User: What surface does this minibinder cover on its target, a GCN5-related N-acetyltransferase from Klebsiella?

Target: MRIRPGRASDYPRLRQLFLDARLASWTWLNGDQWRLEDFDAVVQDEQLWVAECGDVLAGFASVWVIDNFLHNLFVDPQWQGKGVGSLLLEQVQRSFKRSGTLKCLSRNENALRFYQHHGWKLEAQGASPDGDYWLMRYTQP

Starting binder: MEGIKRRPVKSPEVQRFIEWFAKQNGKQPAEDAFFDEDNRLYILANGEWYIFRPSEFKTSSLNPA

Backbone model:
């Protein structure tokens, strides 16, 4: 498994991954309006990291670099439980000079535990269209 | 808002934020919304302009493991 910067040639596979992962994992949202093209708009002007094994993309992360904000981190359902998310997150963490943030829905208890295990700390609470969230921060040792 | 070069809002995530924000601030649909050249989101809601940085209107989409 290799983590590398994303590139334009990855987009066909990432569009499908993003659609499939959301449909499989975000069952509390109505996905009827989700389209493959959503990926392009969502990650526009962001740094992409992809997890690659041979010809397969197992996951990706996207960062709004100006604010060091982790915007997306998705692992293909077929690759979950194999440490792909940790590899992606560690690459994202290395890319921060001092600290970075994310907003994790409070209902997403598994993701909250995952980020806390990797050294992210709860900083503040807020509300969003998708529900209440924790603002979390990672600070370099 | 005059003199600001506008970019349209295309992302479904951002459209949902605009709709949600307008509902919270006056229970009426947003009257206008656009991005400036620095990726700040402008929303006209209940007669007032509101401005957001990307980290302020984005919520992280996370399914890590």
């Amino acid at each position: 498994m290799r983590i590398r910067p994303g590139r334009a040639s990855d987009y066909p596979r990432l569009r499908q991954l993003f659609l499939d992962a959301r449909l499989a994992s975000w069952t509390w949202l109505n996905g009827d309006q989700w389209r493959l093209e959503d990926f392009d708009a969502v990650v526009q002007d962001e740094q992409l990291w992809v997890a690659e094994c041979g010809d397969v993309l197992a996951g990706f992360a996207s960062v709004w670099v100006i604010d060091n904000f982790l915007h997306n981190l998705f692992v293909d359902p077929q690759w979950q439980g194999k440490g792909v998310g940790s590899l992606l997150l560690e690459q994202v963490q290395r890319s921060f000079k001092r600290s970075g943030t994310l907003k994790c829905l409070s209902r997403n208890e598994n993701a909250l535990r995952f980020y806390q295990h990797h050294g992210w700390k709860l900083e503040a609470q807020g509300a969003s269209p998708d529900g209440d969230y924790w603002l979390m921060r990672y600070t370099q040792p | 808002m005059e003199g600001i070069k506008r970019r349209p809002v295309k992302s479904p995530e951002v459209q949902r934020f605009i709709e949600w924000f307008a509902k919270q601030n006056g229970k009426q649909p947003a009257e206008d919304a656009f991005f400036d050249e620095d990726n700040r989101l402008y929303i006209l809601a209940n007669g007032e302009w509101y401005i957001f940085r990307p980290s302020e209107f984005k919520t992280s989409s996370l399914n890590p493991a």

Expert: The binder's tail runs along the target strands carrying H71, L73 and K103, ending beside target helix residues F114 and Y115. Its first helix covers target A127 through D130. Nothing here is measured in a lab: every structure and outcome is a computed prediction.

User: Should I expect N39L with L62F to boost binding?

Expert: No, expect a decline. Binder L39 keeps target W64 and adds D45. In the tail, F62 reaches target A111 but loses a backbone hydrogen bond to N108. The ring may fit poorly, though either edit could be responsible. The starting binder remains the current lead.

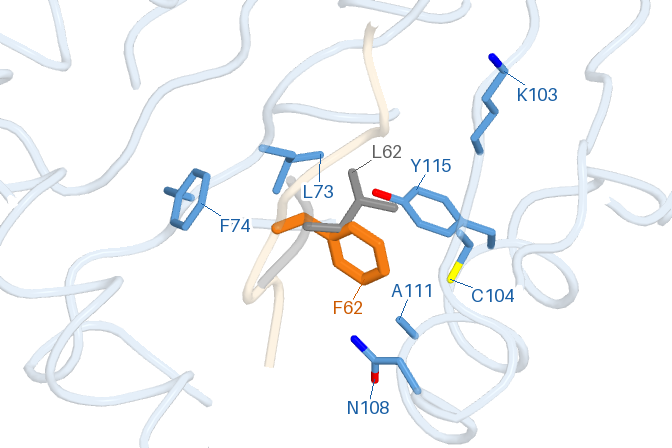
L62F near target L73, N108 and Y115, with the old side chain gray, the new one orange and target residues blue. Here and below, any dashes link polar atoms that lie close in one sampled model; the discussion ignores those that don't recur across predictions.

User: Is the W20F and S60E variant predicted to be the better binder here?

Expert: No, predicted worse. On the binder's helix, F20 still covers target A127 through P129. E60 loses serine's hydrogen bonds to the backbone of target L70 and K103, and binder S61 stops pairing with target H71 and L73. Glutamate may be too long to let the tail lie close.

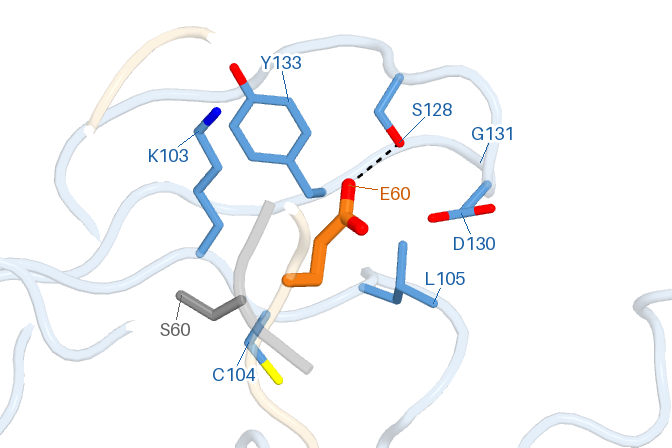
S60E beside target K103, L105 and S128.

User: Quick question: do S61H and P64F make the binder bind the target better?

Expert: No, predicted binding stays about the same. Binder H61 sits against target W26 and F74 as serine does, while F64 trades target A111 for L73, V75, Q80 and G85. The wider coverage brings no net gain, and neither edit is kept.

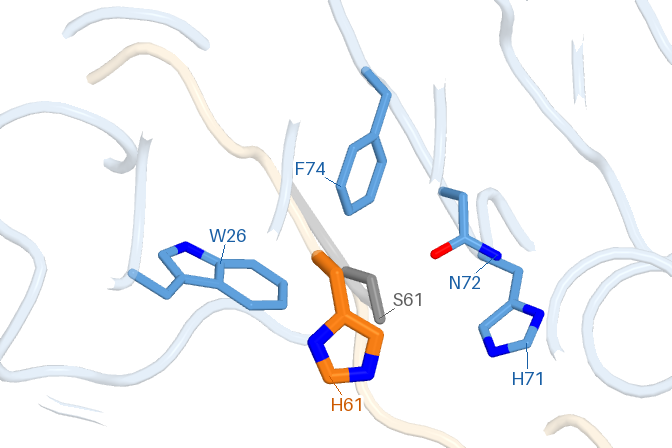
S61H among target W26, H71, N72 and F74.

User: Is the N39M and T59W variant a weaker or stronger partner for the target?

Expert: Weaker, the prediction suggests. In the current lead, N39 rests on target W64, and T59 only grazes the surface around target F69 and K103. The variant cannot be placed reliably, so its contacts offer no explanation.

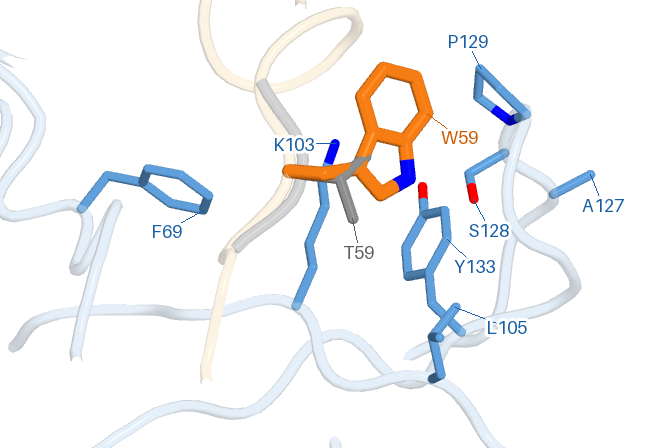
T59W near target F69, K103, L105 and S128.

User: Would P12L with A65L be a step backward for this binder?

Expert: No, a predicted step forward, and this becomes the current lead. Both original residues merely brush the target. Helix residue L12 now meets target Q33, while terminal L65 lies against target N110 and F114 and pairs with the backbone of G81. The leucines plausibly fill unused space, though their contributions cannot be separated.

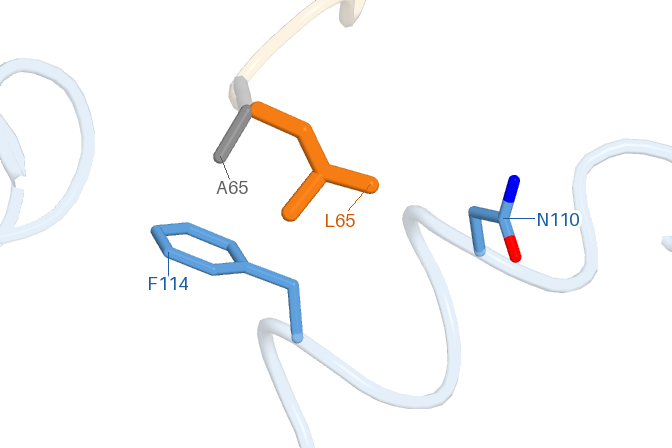
A65L beside target N110 and F114.

User: Should I expect P54F with S55Y to boost binding?

Expert: No, expect it to fall. In the binder's loop, F54 spreads from target W64 onto F69 and H71, while Y55 loses the hydrogen bond to target D67. Binder K58 also loses its salt bridge to target E46, and binder E13 its hydrogen bond to target H71. The rings may displace useful neighbors.

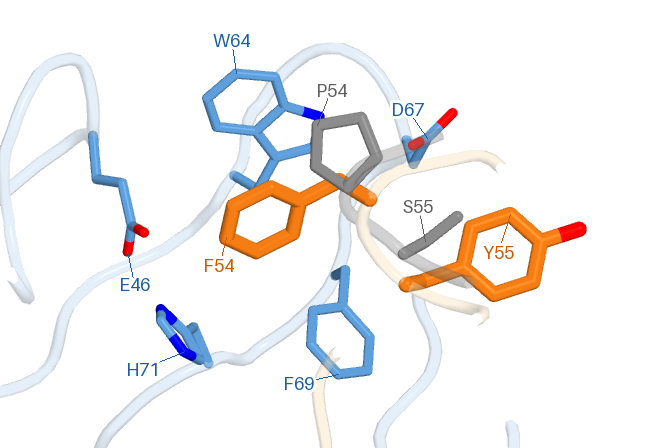
P54F and S55Y near target E46, W64, D67 and F69.

User: Is the F17L, W20A and S55A variant predicted to be the better binder?

Expert: No, predicted far worse, with no dependable placement. The edits remove the helix rings that cover target P129 and the loop hydroxyl that bonds to target D67. Losing these together probably leaves too little to anchor the binder.

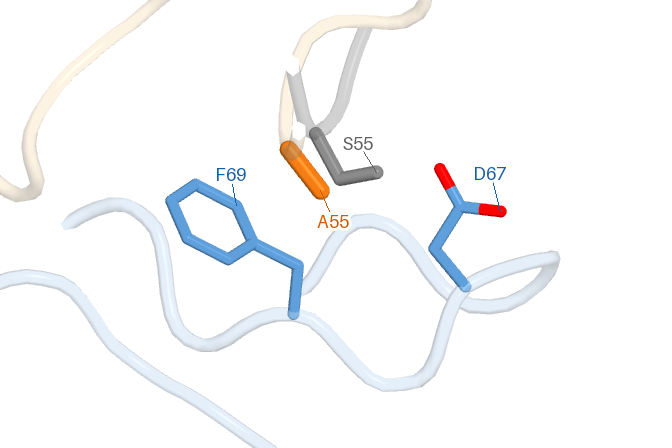
S55A beside target D67 and F69.

User: Do P54I, S61F and L62Y make it bind better?

Expert: No, it is predicted to bind far worse. In the current lead, P54 meets target W64, S61 meets target W26 and F74, and L62 meets target C104 and Y115. Adjacent rings might overcrowd the tail, but there is no trustworthy structure to check that against.

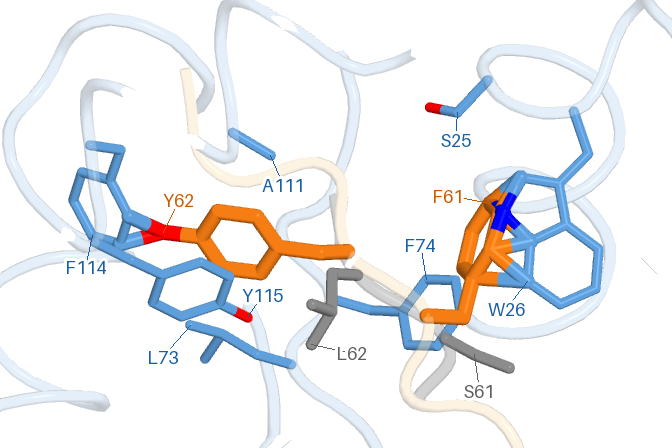
S61F and L62Y among target W26, L73, F74 and Y115.

User: Is the E13L and L62Y variant a weaker or stronger partner?

Expert: Weaker, by prediction. Binder L13 cannot make glutamate's hydrogen bond to target H71. Y62 finds hydrogen bonds to target W26 and L105 but leaves Y115, and the tail loses backbone pairing with target K103 and V75. Accommodating tyrosine may shift the tail, although the helix edit could also matter.

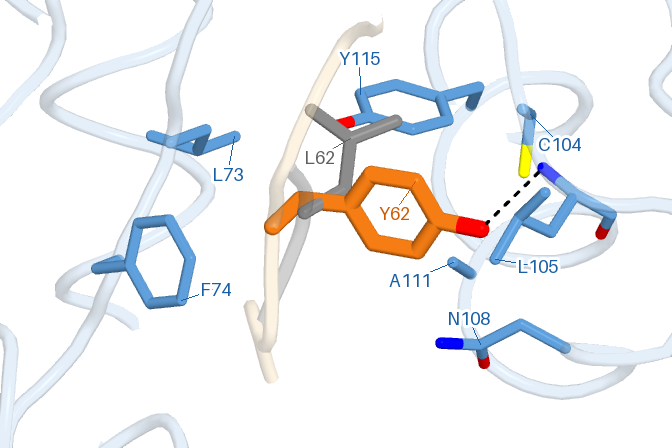
L62Y near target L73, C104, L105 and Y115.

User: Would N39G, K58R and N63D together be a step backward?

Expert: Yes, predicted binding worsens. Binder G39 lets go of target W64. R58 hydrogen-bonds to target H71 but loses the salt bridge with E46, so positive charge alone does not preserve that pairing here. D63 keeps its bond to target S25 but drops the one to Q80.

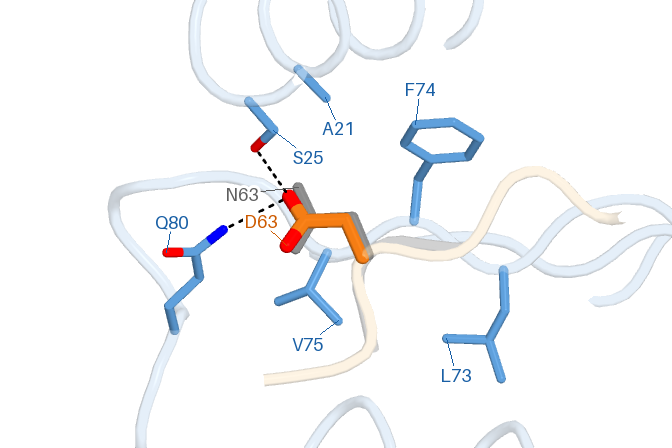
N63D beside target S25, F74, V75 and Q80.

User: Should I expect R7A, K58I and L65V to boost binding?

Expert: No, expect a decline. Binder position 7 has no lasting contact either way. I58 lies against target W64, F69 and H71 but has no charge to pair with E46. The shorter V65 gives up target G81, N110 and F114 for a backbone bond to Q80. Either loss could contribute.

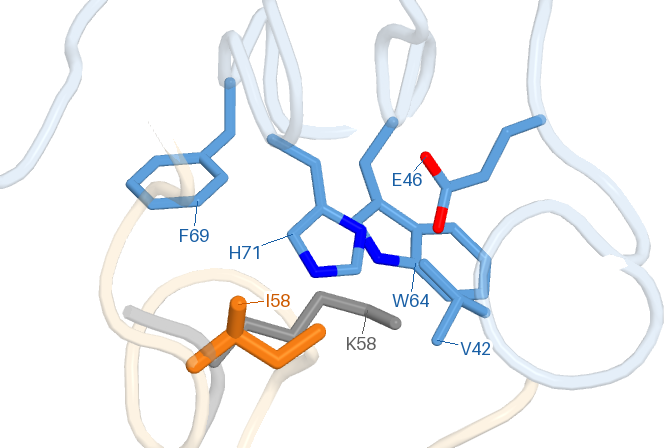
K58I among target E46, W64, F69 and H71.

User: Is the S55T variant predicted to be the better binder here?

Expert: Yes, predicted better, and it becomes the current lead. Binder T55 still touches target D67 and F69 and keeps its backbone bond to K103, though the hydrogen bond to D67 disappears. Nearby, binder K58 gains target W64, and the tail gains hydrogen bonds to target H71 and N72 while S60 loses backbone pairing with target K103. Threonine's extra methyl may settle the loop without crowding it.

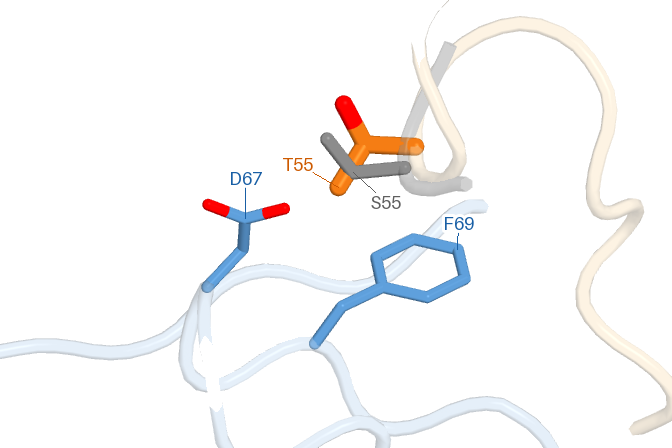
S55T beside target D67 and F69.

User: Do D38Q and S60G in the binder improve binding?

Expert: No, computed binding stays about the same, and neither is kept. Binder position 38 stays off the interface. G60 only skims target H71 and K103, without serine's hydrogen bonds, which suggests that smallness matters more here than the hydroxyl.

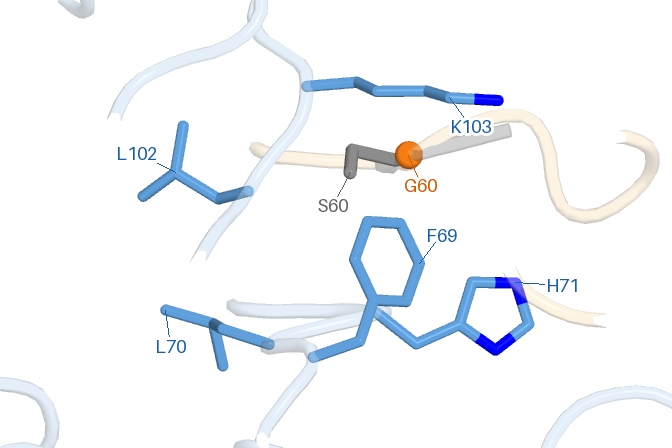
S60G near target L70, H71 and K103.

User: Is the E48K, L62Q and P64D variant a weaker or stronger partner?

Expert: Stronger, it appears from the prediction, and all three enter the current lead. Binder position 48 makes no steady contact. Q62 stays against target L73 and Y115 and adds a hydrogen bond to Y115, whose hydroxyl suits an amide partner. D64 exchanges proline's contacts with the target helix for a backbone bond to target Q80.

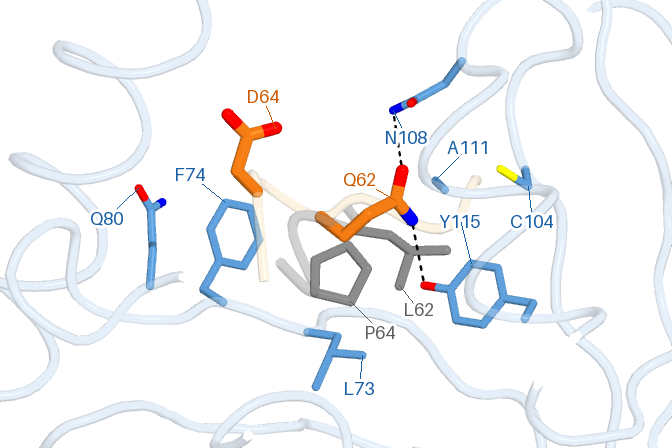
L62Q and P64D among target L73, Q80, A111 and Y115.

User: Would Q62L alone be a step backward?

Expert: Yes, modelled binding worsens, so Q62 stays. Leucine touches target L73, C104 and Y115 but cannot hydrogen-bond through its side chain, and binder S60 loses backbone pairing with target K103. This isolates a benefit from glutamine, probably through its bond to target Y115.

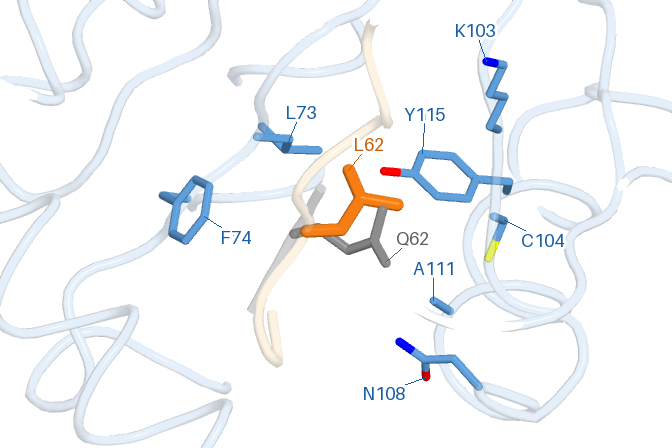
Q62L near target L73, C104 and Y115.

User: Should I expect N39G alone to boost binding?

Expert: No, expect no real change, and the current lead stands. Glycine removes this binder strand's contact with target W64 at little apparent cost. That hints that K58R or N63D accounts for the earlier decline involving N39G, though the background differs.

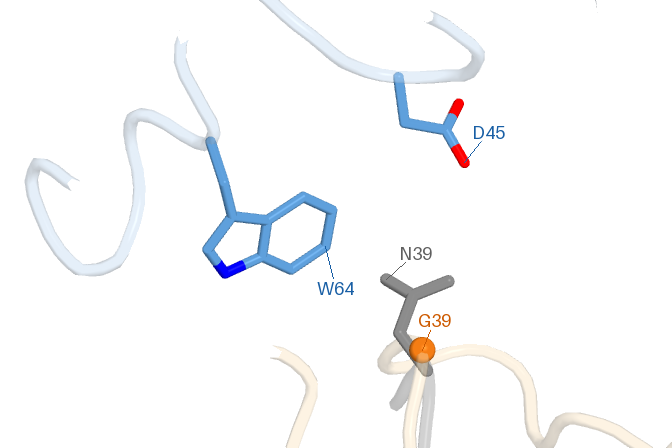
N39G beside target D45 and W64.

User: Is the K58D, S60D and N63Q variant predicted to be the better binder?

Expert: No, predicted far worse, and no reliable bound arrangement emerges. Binder D58 puts a negative charge where lysine pairs with target E46, D60 puts another beside the target backbone, and Q63 lengthens a side chain that bonds to target V75. Repulsion and crowding are plausible, but no single edit can be blamed.

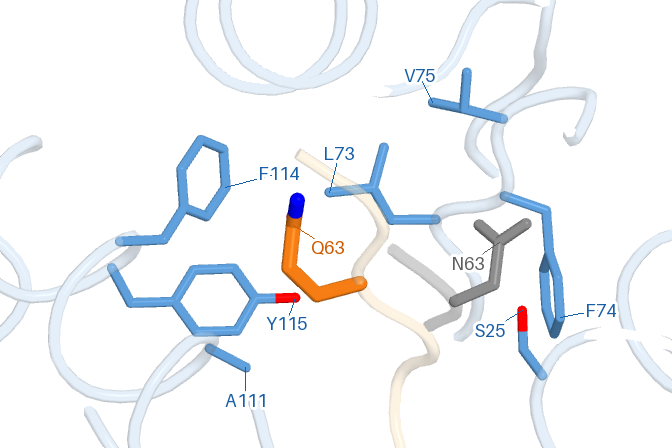
N63Q near target S25, L73, F74 and V75.

User: Do R7H, K10I and S60Q make it bind better?

Expert: No, it is expected to bind worse. Binder positions 7 and 10 lose only glancing contacts with target Q44 and A41. Q60 reaches target Y115 with a hydrogen bond but forfeits those to the backbone of L70 and K103, again suggesting that a longer side chain fits poorly here.

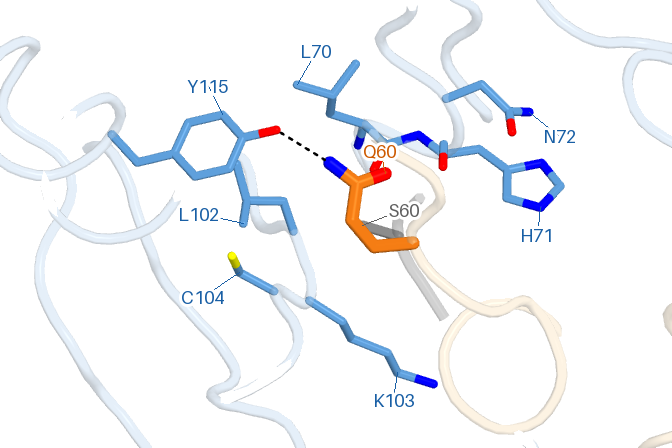
S60Q among target L70, K103 and Y115.

User: Is the N39S and I51V variant a weaker or stronger partner?

Expert: Apparently neither, as predicted, so neither edit is kept. Binder S39 still meets target W64, and strand position 51 stays clear of the target. Binder R7 gains a salt bridge to target D45 while S61 loses target W26, with no clear net effect.

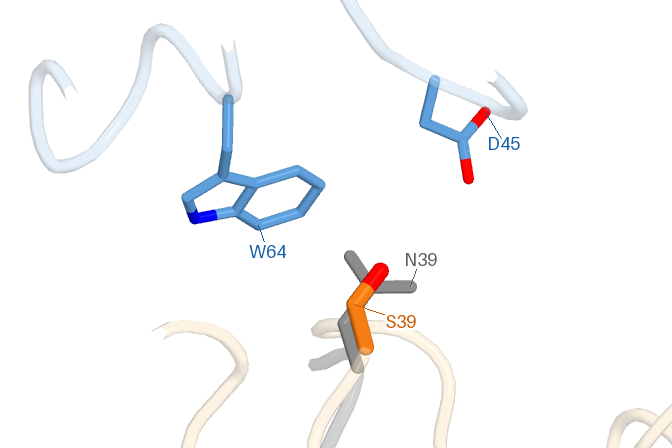
N39S beside target D45 and W64.

User: Which design is best overall, and what does this target want from a binder?

Expert: The best carries P12L, E48K, S55T, L62Q, P64D and A65L. It is predicted to bind far better than the start, with a confidently modelled interface.

Final binder: MEGIKRRPVKSLEVQRFIEWFAKQNGKQPAEDAFFDEDNRLYILANGKWYIFRPTEFKTSSQNDL

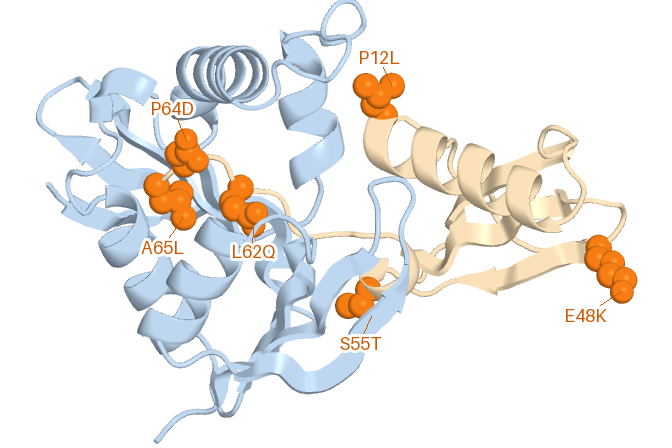
The whole final complex, with the target pale blue, the binder pale orange and side chains that differ from the start as orange spheres.

The predictions favor a tail whose backbone pairs with the target strands at H71, L73 and K103. The clearest side-chain preferences, each isolated by a single edit, are threonine over serine at binder 55, against target D67 and F69, and glutamine over leucine at binder 62, bonding to target Y115.

Combined edits give more tentative support to lysine at binder 58 facing target E46, a small residue at binder 60, and leucines at binder 12 and 65, the latter against target F114. They also favor keeping binder N63 beside target F74 and V75, E13 beside target H71, and the aromatic F17 and W20 over target P129. Binder position 39 appears to need little side chain at all.

The predictions disfavor variants with rings at binder 54 and 55, tryptophan at 59, a ring at 62, a longer or acidic residue at 60, or a replacement for K58. Extra contact area seems a poor trade when it costs the tail its backbone pairing or its salt bridge.